Fitting a small helical binder to a Myxococcus DUF2381 family protein

How can a binder cover an exposed sheet where greasy and aromatic side chains lie among polar and charged ones? Burying nonpolar surface generally helps, but burying a polar group without a partner carries a cost. That is the problem at this site on a DUF2381 family protein from Myxococcus. All structures and outcomes here come from computation, and nothing has been measured in an experiment.

The target, possibly a single domain of the protein: MYIAGALDVRGLVTRPLGPIVAPATPVLSTSTSAYAHRTSSRVAVVLQLASAGGHSPWTPREATLITATGRHVRKLLVWQSRPLESKDTDVMLVLEIEATPKELRGRYILELREDTTSPPLHLGPVSFPEL

The starting binder, a 94-residue minibinder: HLSNKQLINQFKSLLYFIFRRDYSKEPKKVLKAGRKAEKKSKDAVKVARAIYRAAAKQLRKLLKKGKISKKDFRERMKALRKYYRKTLKKLRAN

In silico complex, binder last:
């Protein structure tokens, strides 16, 4: 039984992120939206992915928060509701990791990869609300 | 101010905190119910209700299967109701 941490929603703070997909980003349309969340033990970014078209079904396997200079800060756990197909506008992607309230308080770029050989997508800025 | 679509998406985004990643099948089922409701109706209140009812059903199934305790179930249901009521309030104010 995992009672500790089972109710991460207590004290949850949420805020919408502004536009996180730059024009001409591959795969993702600028209409992709995102929300940042924080609890006392966790942060998350939840995206509603919208396709820009012209790609194979897309599922990122890796997600990393990086600084503006490209330094890797934290690797996030990835969950996606279904592969993003070229006609899709509402596929949910959840990126999350354990974090104390003192951690992950900066502004980050979100790096997404399908695999180690694929070029990454960079989204952002991402920041997490404080409790 | 969030649009009705953004409010629904915000409510959906909380499913992973209610179920956590260890119960990843349950939020997928809830999201499927939400998509069905969205195809059937443009009424955001009806869509939010469908999502709430599906999430509550999945929590009751987890309790029945012994996957969560009665205490855990009550706490998750309390959170689900709290965020459902907040979502409804904002939808009705739009």
């Amino acid at each position: 039984m995992y009672i500790a941490g089972a109710l991460d929603v207590r004290g949850l703070v949420t805020r919408p992120l502004g536009p996180i997909v730059a024009p001409a980003t591959p795969v993702l349309s600028t209409s992709t939206s995102a929300y940042a969340h924080r609890t006392s033990s966790r942060v998350a970014v939840v995206l509603q992915l919208a396709s820009a078209g012209g790609h194979s079904p897309w599922t990122p396997r890796e997600a990393t928060l990086i600084t503006a200079t490209g330094r890797h800060v934290r690797k996030l756990l990835v969950w996606q509701s279904r592969p993003l197909e070229s006609k899709d506008t509402d596929v949910m992607l959840v990126l999350e990791i354990e974090a104390t309230p003192k951690e992950l308080r900066g502004r980050y770029i979100l790096e997404l990869r399908e695999d180690t050989t694929s070029p990454p997508l960079h989204l952002g800025p991402v920041s997490f609300p404080e409790l | 101010h969030l649009s009705n679509k953004q409010l629904i998406n915000q409510f959906k985004s909380l499913l992973y905190f209610i179920f956590r990643r260890d119960y990843s099948k349950e939020p997928k089922k809830v999201l499927k119910a939400g998509r069905k409701a969205e195809k059937k109706s443009k009424d955001a209140v009806k869509v939010a209700r469908a999502i709430y009812r599906a999430a509550a059903k999945q929590l009751r199934k987890l309790l029945k299967k012994g996957k969560i305790s009665k205490k855990d179930f009550r706490e998750r249901m309390k959170a689900l109701r709290k965020y459902y009521r907040k979502t409804l309030k904002k939808l009705r104010a739009n």

In the starting model, the binder's first helix lies across the target's strands, its second reaches target Trp79 and Met92, and its fourth meets target Val9. Each trial alters the best design so far and is compared with it. Substitutions are always in the binder, and target residues are marked as such.

What happens with Leu2 to Tyr and Ile68 to Met, both in loops, and Leu31 to Ile in the second helix? Result: predicted binding is weaker. Leu2 originally rests on target Pro16 and Leu31 on target Met92, while Ile68 has no lasting contact. The variant cannot be placed reliably on the target, so its contacts offer no explanation.

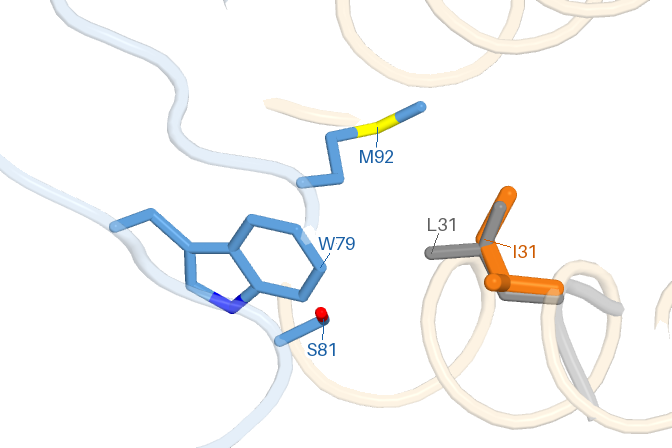
Leu31 to Ile near target Trp79 and Met92, with the variant overlaid on the earlier pose, the old side chain gray, the new one orange and target residues blue. In every panel, a dashed line is a polar contact in that particular model; the text goes by what most predictions agree on, which may be fewer bonds.

How does the first helix take Gln6 to Glu, Gln10 to Met and Leu14 to Gln? Result: the calculation favors the set, which becomes the best design so far. Glu6 keeps the backbone hydrogen bond to target Tyr35, and Met10 covers target Thr14 and Tyr35 with a greasier chain than before. Gln14 still lies against target Leu12 and adds a hydrogen bond to target Thr14, although binder Tyr16 leaves target Trp79. Better matching of polar and nonpolar groups may explain the gain, but no single substitution can be credited.

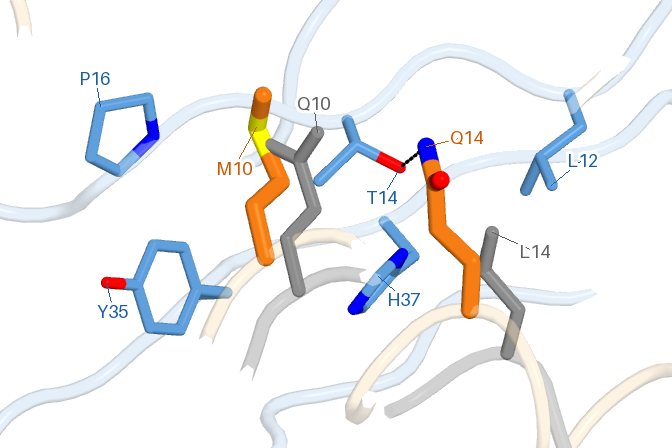
Gln10 to Met and Leu14 to Gln beside target Leu12, Thr14 and Tyr35.

What about Glu6 to Ile alone? Result: predicted binding is essentially unchanged, and Glu6 stays. The backbone hydrogen bond to target Tyr35 gives way to nonpolar contact with target Pro16, and binder Arg20 gains a salt bridge with target Glu96. The gains and loss may offset each other.

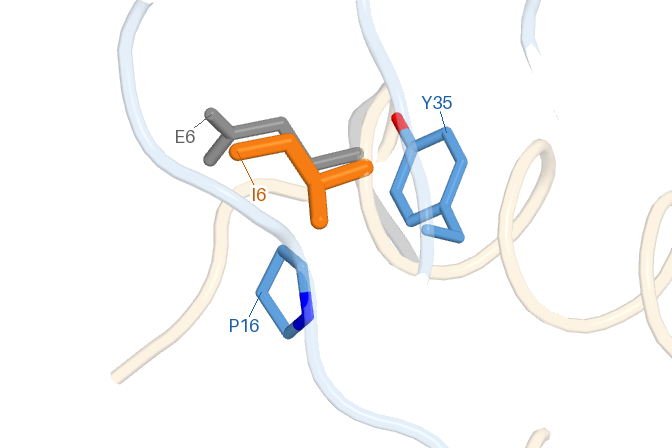
Glu6 to Ile near target Pro16 and Tyr35.

Next, what of Ser13 to Gly in the first helix, with Lys82 to Leu and Tyr83 to Gln in the fourth? Result: together they are predicted to destabilize the complex. Ser13 hydrogen-bonds to target His37 and fits against target Tyr35 and Val46, whereas glycine only grazes the surface. Leu82 loses a faint contact with target Arg10, and Gln83 still meets target Leu12. Losing the serine hydroxyl is a plausible cause, as is glycine's tendency to loosen helices, though neither is isolated.

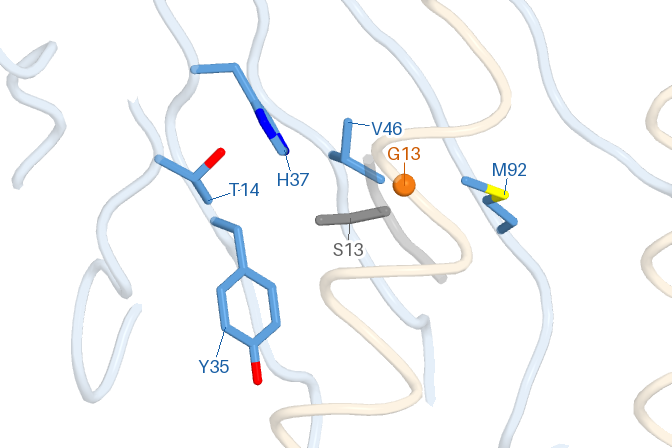
Ser13 to Gly facing target Tyr35, His37 and Val46.

How does Phe17 to Leu, in the first helix, fare? Result: the calculation disfavors it. The phenyl ring spans target Leu12, His37, Thr39 and Ala44, but leucine reaches only Leu12 and His37 of that patch. The binder shifts, and its Tyr16 trades a hydrogen bond to target Glu96 for contact with target Trp79 and Met92. This lone substitution suggests that the patch needs a side chain as broad as the ring.

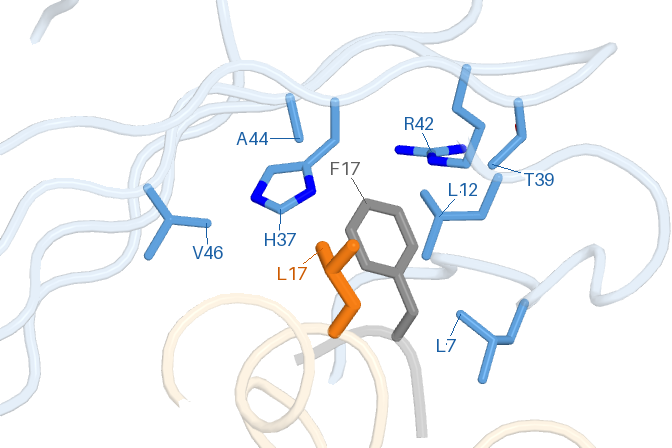
Phe17 to Leu among target Leu12, His37, Thr39 and Ala44.

Does Asp72 to Met, in the fourth helix, make a difference? Result: the prediction hardly moves, so Asp72 remains. Aspartate just brushes target Tyr2, and methionine finds no steady partner. A greasy chain probably gains little when it has nothing to cover.

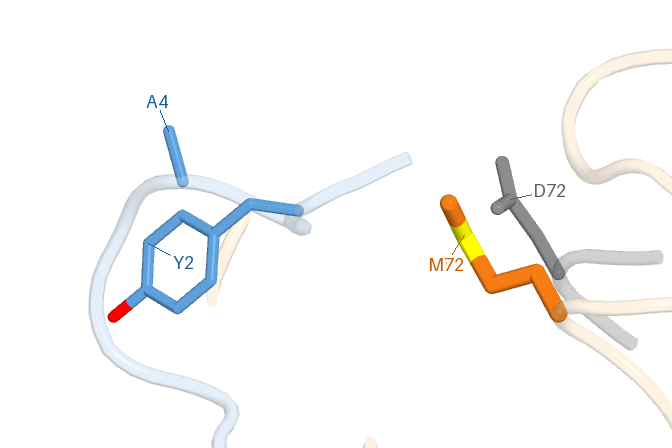
Asp72 to Met near target Tyr2 and Ala4.

And Lys12 to Gln in the first helix? Result: the calculation has no real preference, and lysine stays. It only skims target Gln48 and Met92, and glutamine makes no lasting contact, so the positive charge seems dispensable.

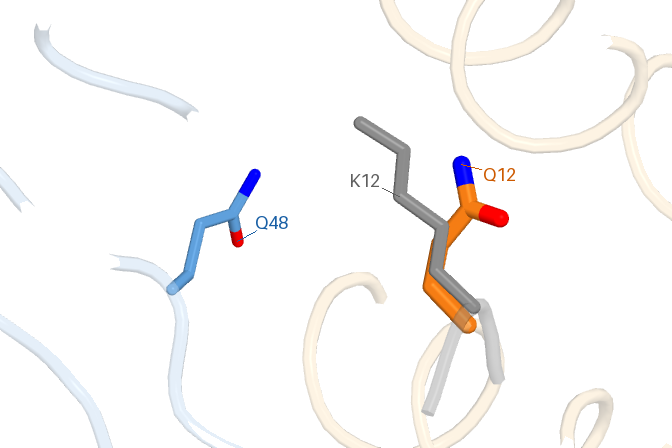
Lys12 to Gln near target Gln48.

What follows from Arg76 to Lys in the fourth helix? Result: predicted stability is about the same, and arginine is kept. The charge is conserved, and only a glancing contact with target Tyr2 disappears. Binder Arg20 again pairs with target Glu96, without evident benefit.

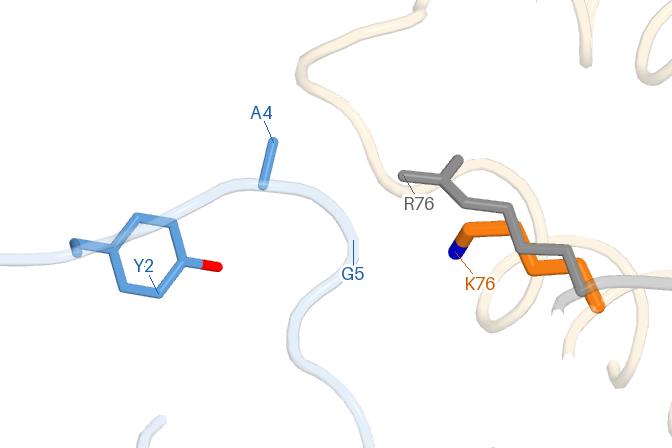
Arg76 to Lys near target Tyr2, Ala4 and Gly5.

Back in the first helix, what does Glu6 to Tyr do? Result: predicted binding stays level, and Glu6 is retained. Tyrosine keeps the backbone hydrogen bond and spreads over target Pro16, Ser33 and Tyr35, while binder Tyr16 regains target Trp79. Extra contact does not always pay, and this position appears to tolerate acidic, aliphatic and aromatic chains alike.

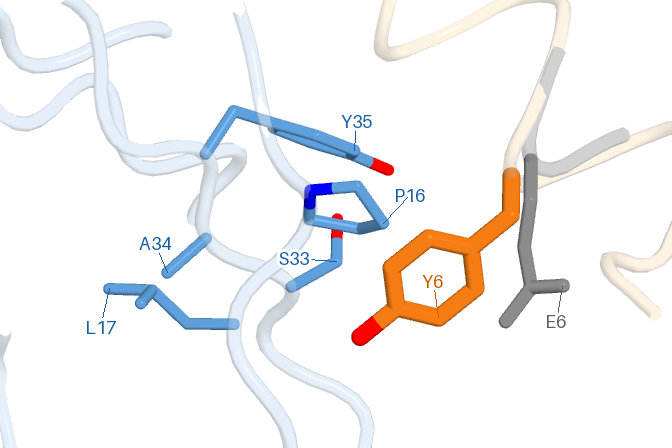
Glu6 to Tyr beside target Pro16, Ser33 and Tyr35.

What if Gln14 to His and Tyr83 to Asn accompany Arg20 to Phe, in the loop after the first helix? Result: the set is neither favored nor disfavored, and is not adopted. Histidine preserves the hydrogen bond to target Thr14, but both it and Asn83 give up contact with target Leu12. Phe20 leans on target Arg42, where arginine had only brushed target Met1 and Ile3, and binder Asn9 gains a hydrogen bond to target Ser33. Opposing effects could be hidden here.

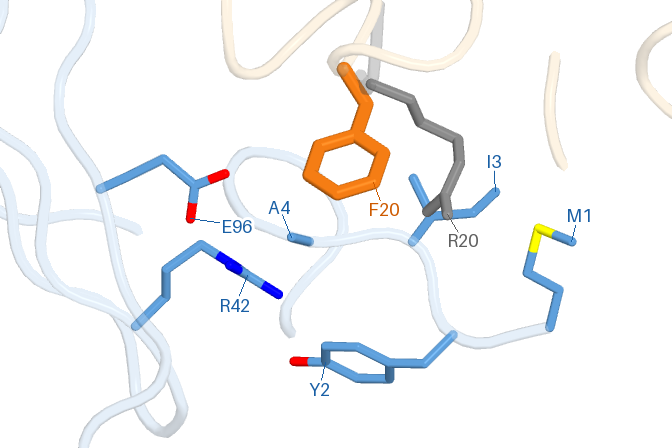
Arg20 to Phe near target Met1, Ile3 and Arg42.

How do Lys12 to Leu and Tyr16 to Trp, a helical turn apart, perform? Result: predicted binding is stronger, and both are carried forward. Tyr16 lies on target Val94 and hydrogen-bonds to target Glu96; tryptophan gives up that bond but bridges target Val94 and Trp79. Binder Leu12 merely grazes target Met92, and binder Arg35 gains a hydrogen bond to target Gln48. The larger ring on a nonpolar surface is the likelier contributor, though it is not tested alone.

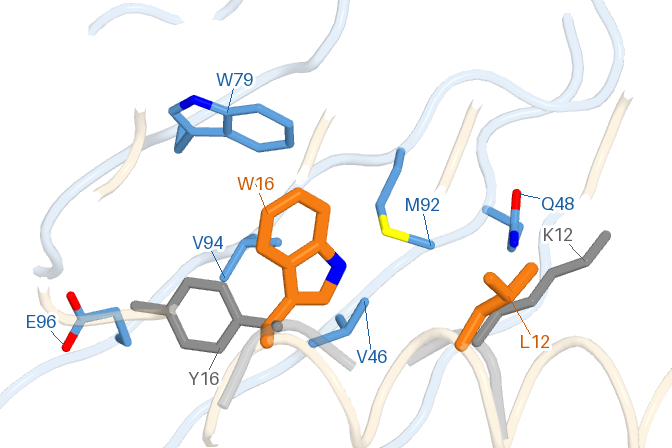
Tyr16 to Trp and Lys12 to Leu near target Trp79, Met92, Val94 and Glu96.

What comes of Pro27 to Phe in the second helix? Result: it is predicted to stabilize the complex greatly, and joins the best design so far. Proline has no steady contact, whereas phenylalanine settles against target Trp79 and Met92. Binder Arg21 also gains a salt bridge with target Glu96 and a hydrogen bond to the backbone of target Val78. The gain belongs to this substitution, probably because the ring covers greasy surface beyond proline's reach; removing proline may also ease the helix.

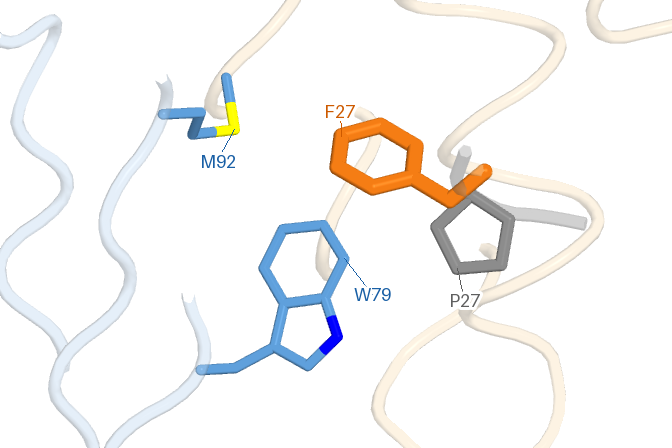
Pro27 to Phe beside target Trp79 and Met92.

How are Ser13 to Tyr and Gln14 to Leu received? Result: predicted binding is much weaker. Tyr13 reaches target Val46, Gln48 and Met92 and hydrogen-bonds to that glutamine, but the bond to target His37 is gone. Leu14 cannot hydrogen-bond to target Thr14 and makes only faint contact. Binder Phe17 also slips off target Thr39. Crowding and lost polar pairings could both contribute.

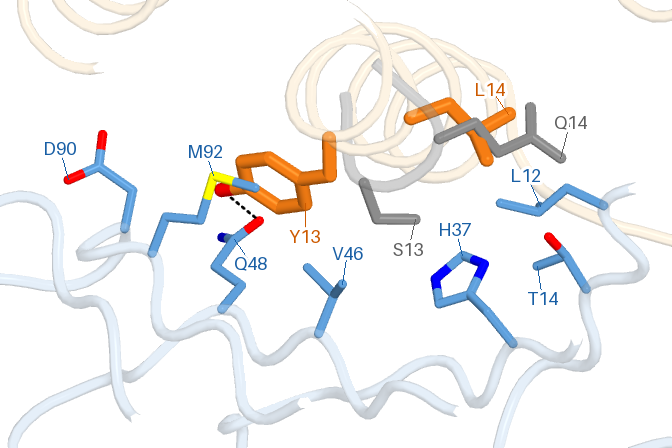
Ser13 to Tyr and Gln14 to Leu near target Thr14, His37, Val46 and Gln48.

What about Leu12 to Ala, Ser13 to Arg and Arg20 to Glu? Result: the combination is disfavored. Ala12 remains marginal, and Arg13 lies on target Tyr35 and Val46 without bonding to target His37. Glu20 removes the like-charge pairing with target Arg42 but forms no salt bridge, only skimming target Ala6 and Leu7. The binder shifts, losing its backbone hydrogen bond to target Tyr35. Every replacement of Ser13 so far has dropped the His37 bond and fared worse, though always alongside other substitutions.

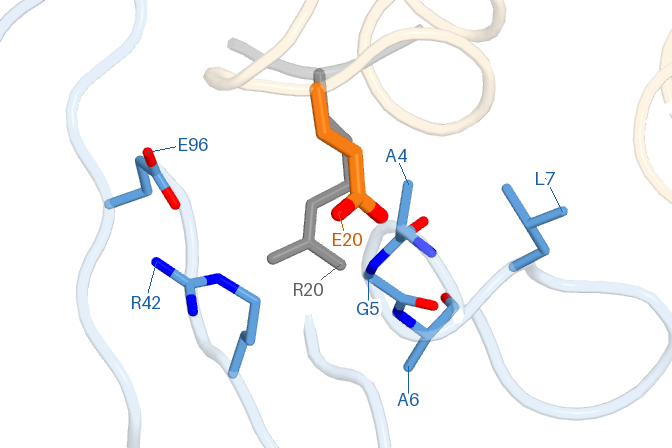
Arg20 to Glu near target Ala6, Leu7 and Arg42.

Does Ile18 to Thr, in the first helix, change anything? Result: predicted binding is much the same, so isoleucine stays. Its light touch on target Val9 vanishes, as does the hydrogen bond from binder Tyr83 to that valine's backbone. Neither seems essential.

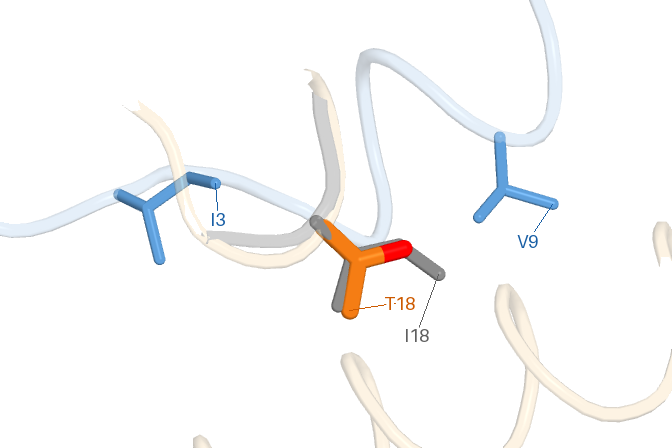
Ile18 to Thr near target Ile3 and Val9.

What is the effect of Phe27 to Asp, Arg35 to Lys and Arg76 to Lys? Result: they are predicted to destabilize the complex. Asp27 loses target Trp79 and scarcely reaches target Met92. Lys35 still touches target Asp90, but without arginine's salt bridge or its closeness to the like charge of target Arg82. Lys76 has no steady contact and was neutral earlier. Replacing the ring with a charge is the leading suspect, though the lost salt bridge may matter too.

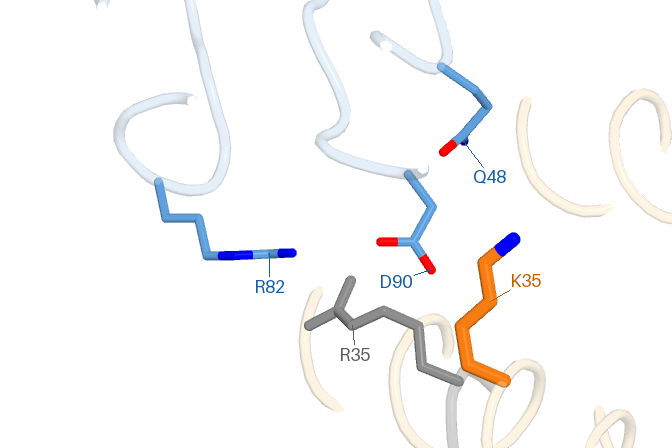
Arg35 to Lys near target Gln48, Arg82 and Asp90.

How do Met10 to Gln and Gln14 to Asp fare with Glu75 to Ala in the fourth helix? Result: predicted binding weakens. Gln10 still meets target Thr14 and Tyr35. The shorter Asp14 keeps the hydrogen bond and its contact with target Leu12, but nestles less against target Thr14. Ala75 touches target Ala6, where glutamate had brushed target Leu7. These small differences explain little, although more polar chains at positions 10 and 14 may cost more to bury.

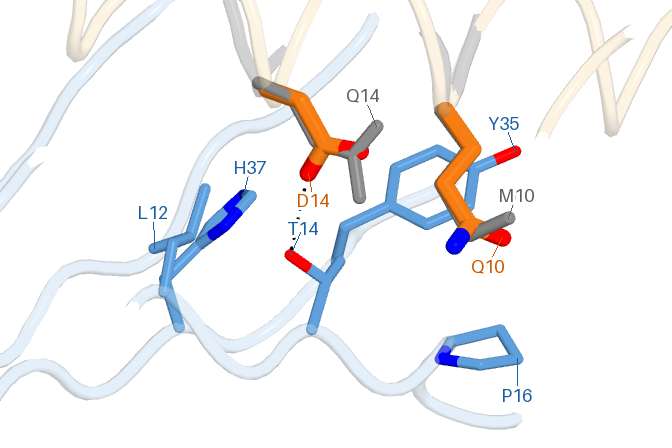
Gln14 to Asp and Met10 to Gln beside target Leu12, Thr14 and Tyr35.

And Asp72 to Val? Result: the calculation is indifferent, and aspartate stays. Its slight contact, now with target Met1, disappears. Like methionine before it, valine finds nothing to hold at this edge.

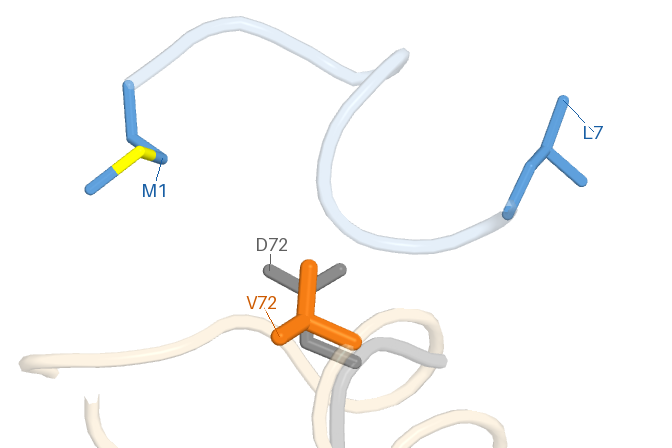
Asp72 to Val near target Met1 and Leu7.

What does Arg20 to His do on its own? Result: predicted binding is about equal, and Arg20 is kept. Histidine replaces the like-charge contact with hydrogen bonds to target Arg42 and Glu96, and binder Lys5 gains a salt bridge with target Asp90. The tidier chemistry brings no clear gain, perhaps because water competes for these groups.

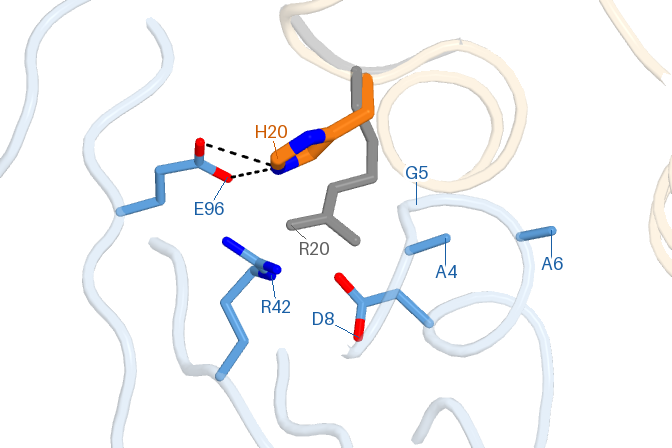
Arg20 to His near target Arg42 and Glu96.

The best design overall carries Gln6 to Glu, Gln10 to Met, Lys12 to Leu, Leu14 to Gln, Tyr16 to Trp and Pro27 to Phe. Its interface is modelled confidently, and its predicted binding is far stronger than that of the start.

Its sequence: HLSNKELINMFLSQLWFIFRRDYSKEFKKVLKAGRKAEKKSKDAVKVARAIYRAAAKQLRKLLKKGKISKKDFRERMKALRKYYRKTLKKLRAN

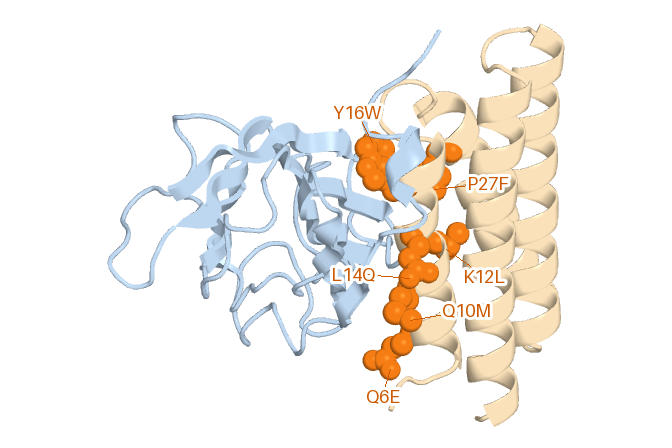
The final complex, with the target pale blue, the binder pale orange and side chains that differ from the start as orange spheres.

What, then, does this target want? The predictions most clearly favor aromatic rings at binder position 27, against target Trp79 and Met92, and at position 17, over target Leu12, His37, Thr39 and Ala44. With less certainty, because these were changed in groups, they favor tryptophan at 16 across target Trp79 and Val94, a small hydrogen-bonding serine at 13 facing target His37, and methionine at 10 with glutamine at 14 around target Thr14. Binder Arg21 and Arg35 supply modelled salt bridges to target Glu96 and Asp90.

Binder positions 6, 18, 20, 72 and 76 tolerate the single substitutions tried, without predicted gain. The calculations argue against shrinking Phe17 and, more tentatively, against putting a charge at 27, aspartate at 14, or either glycine or a bulky side chain at 13.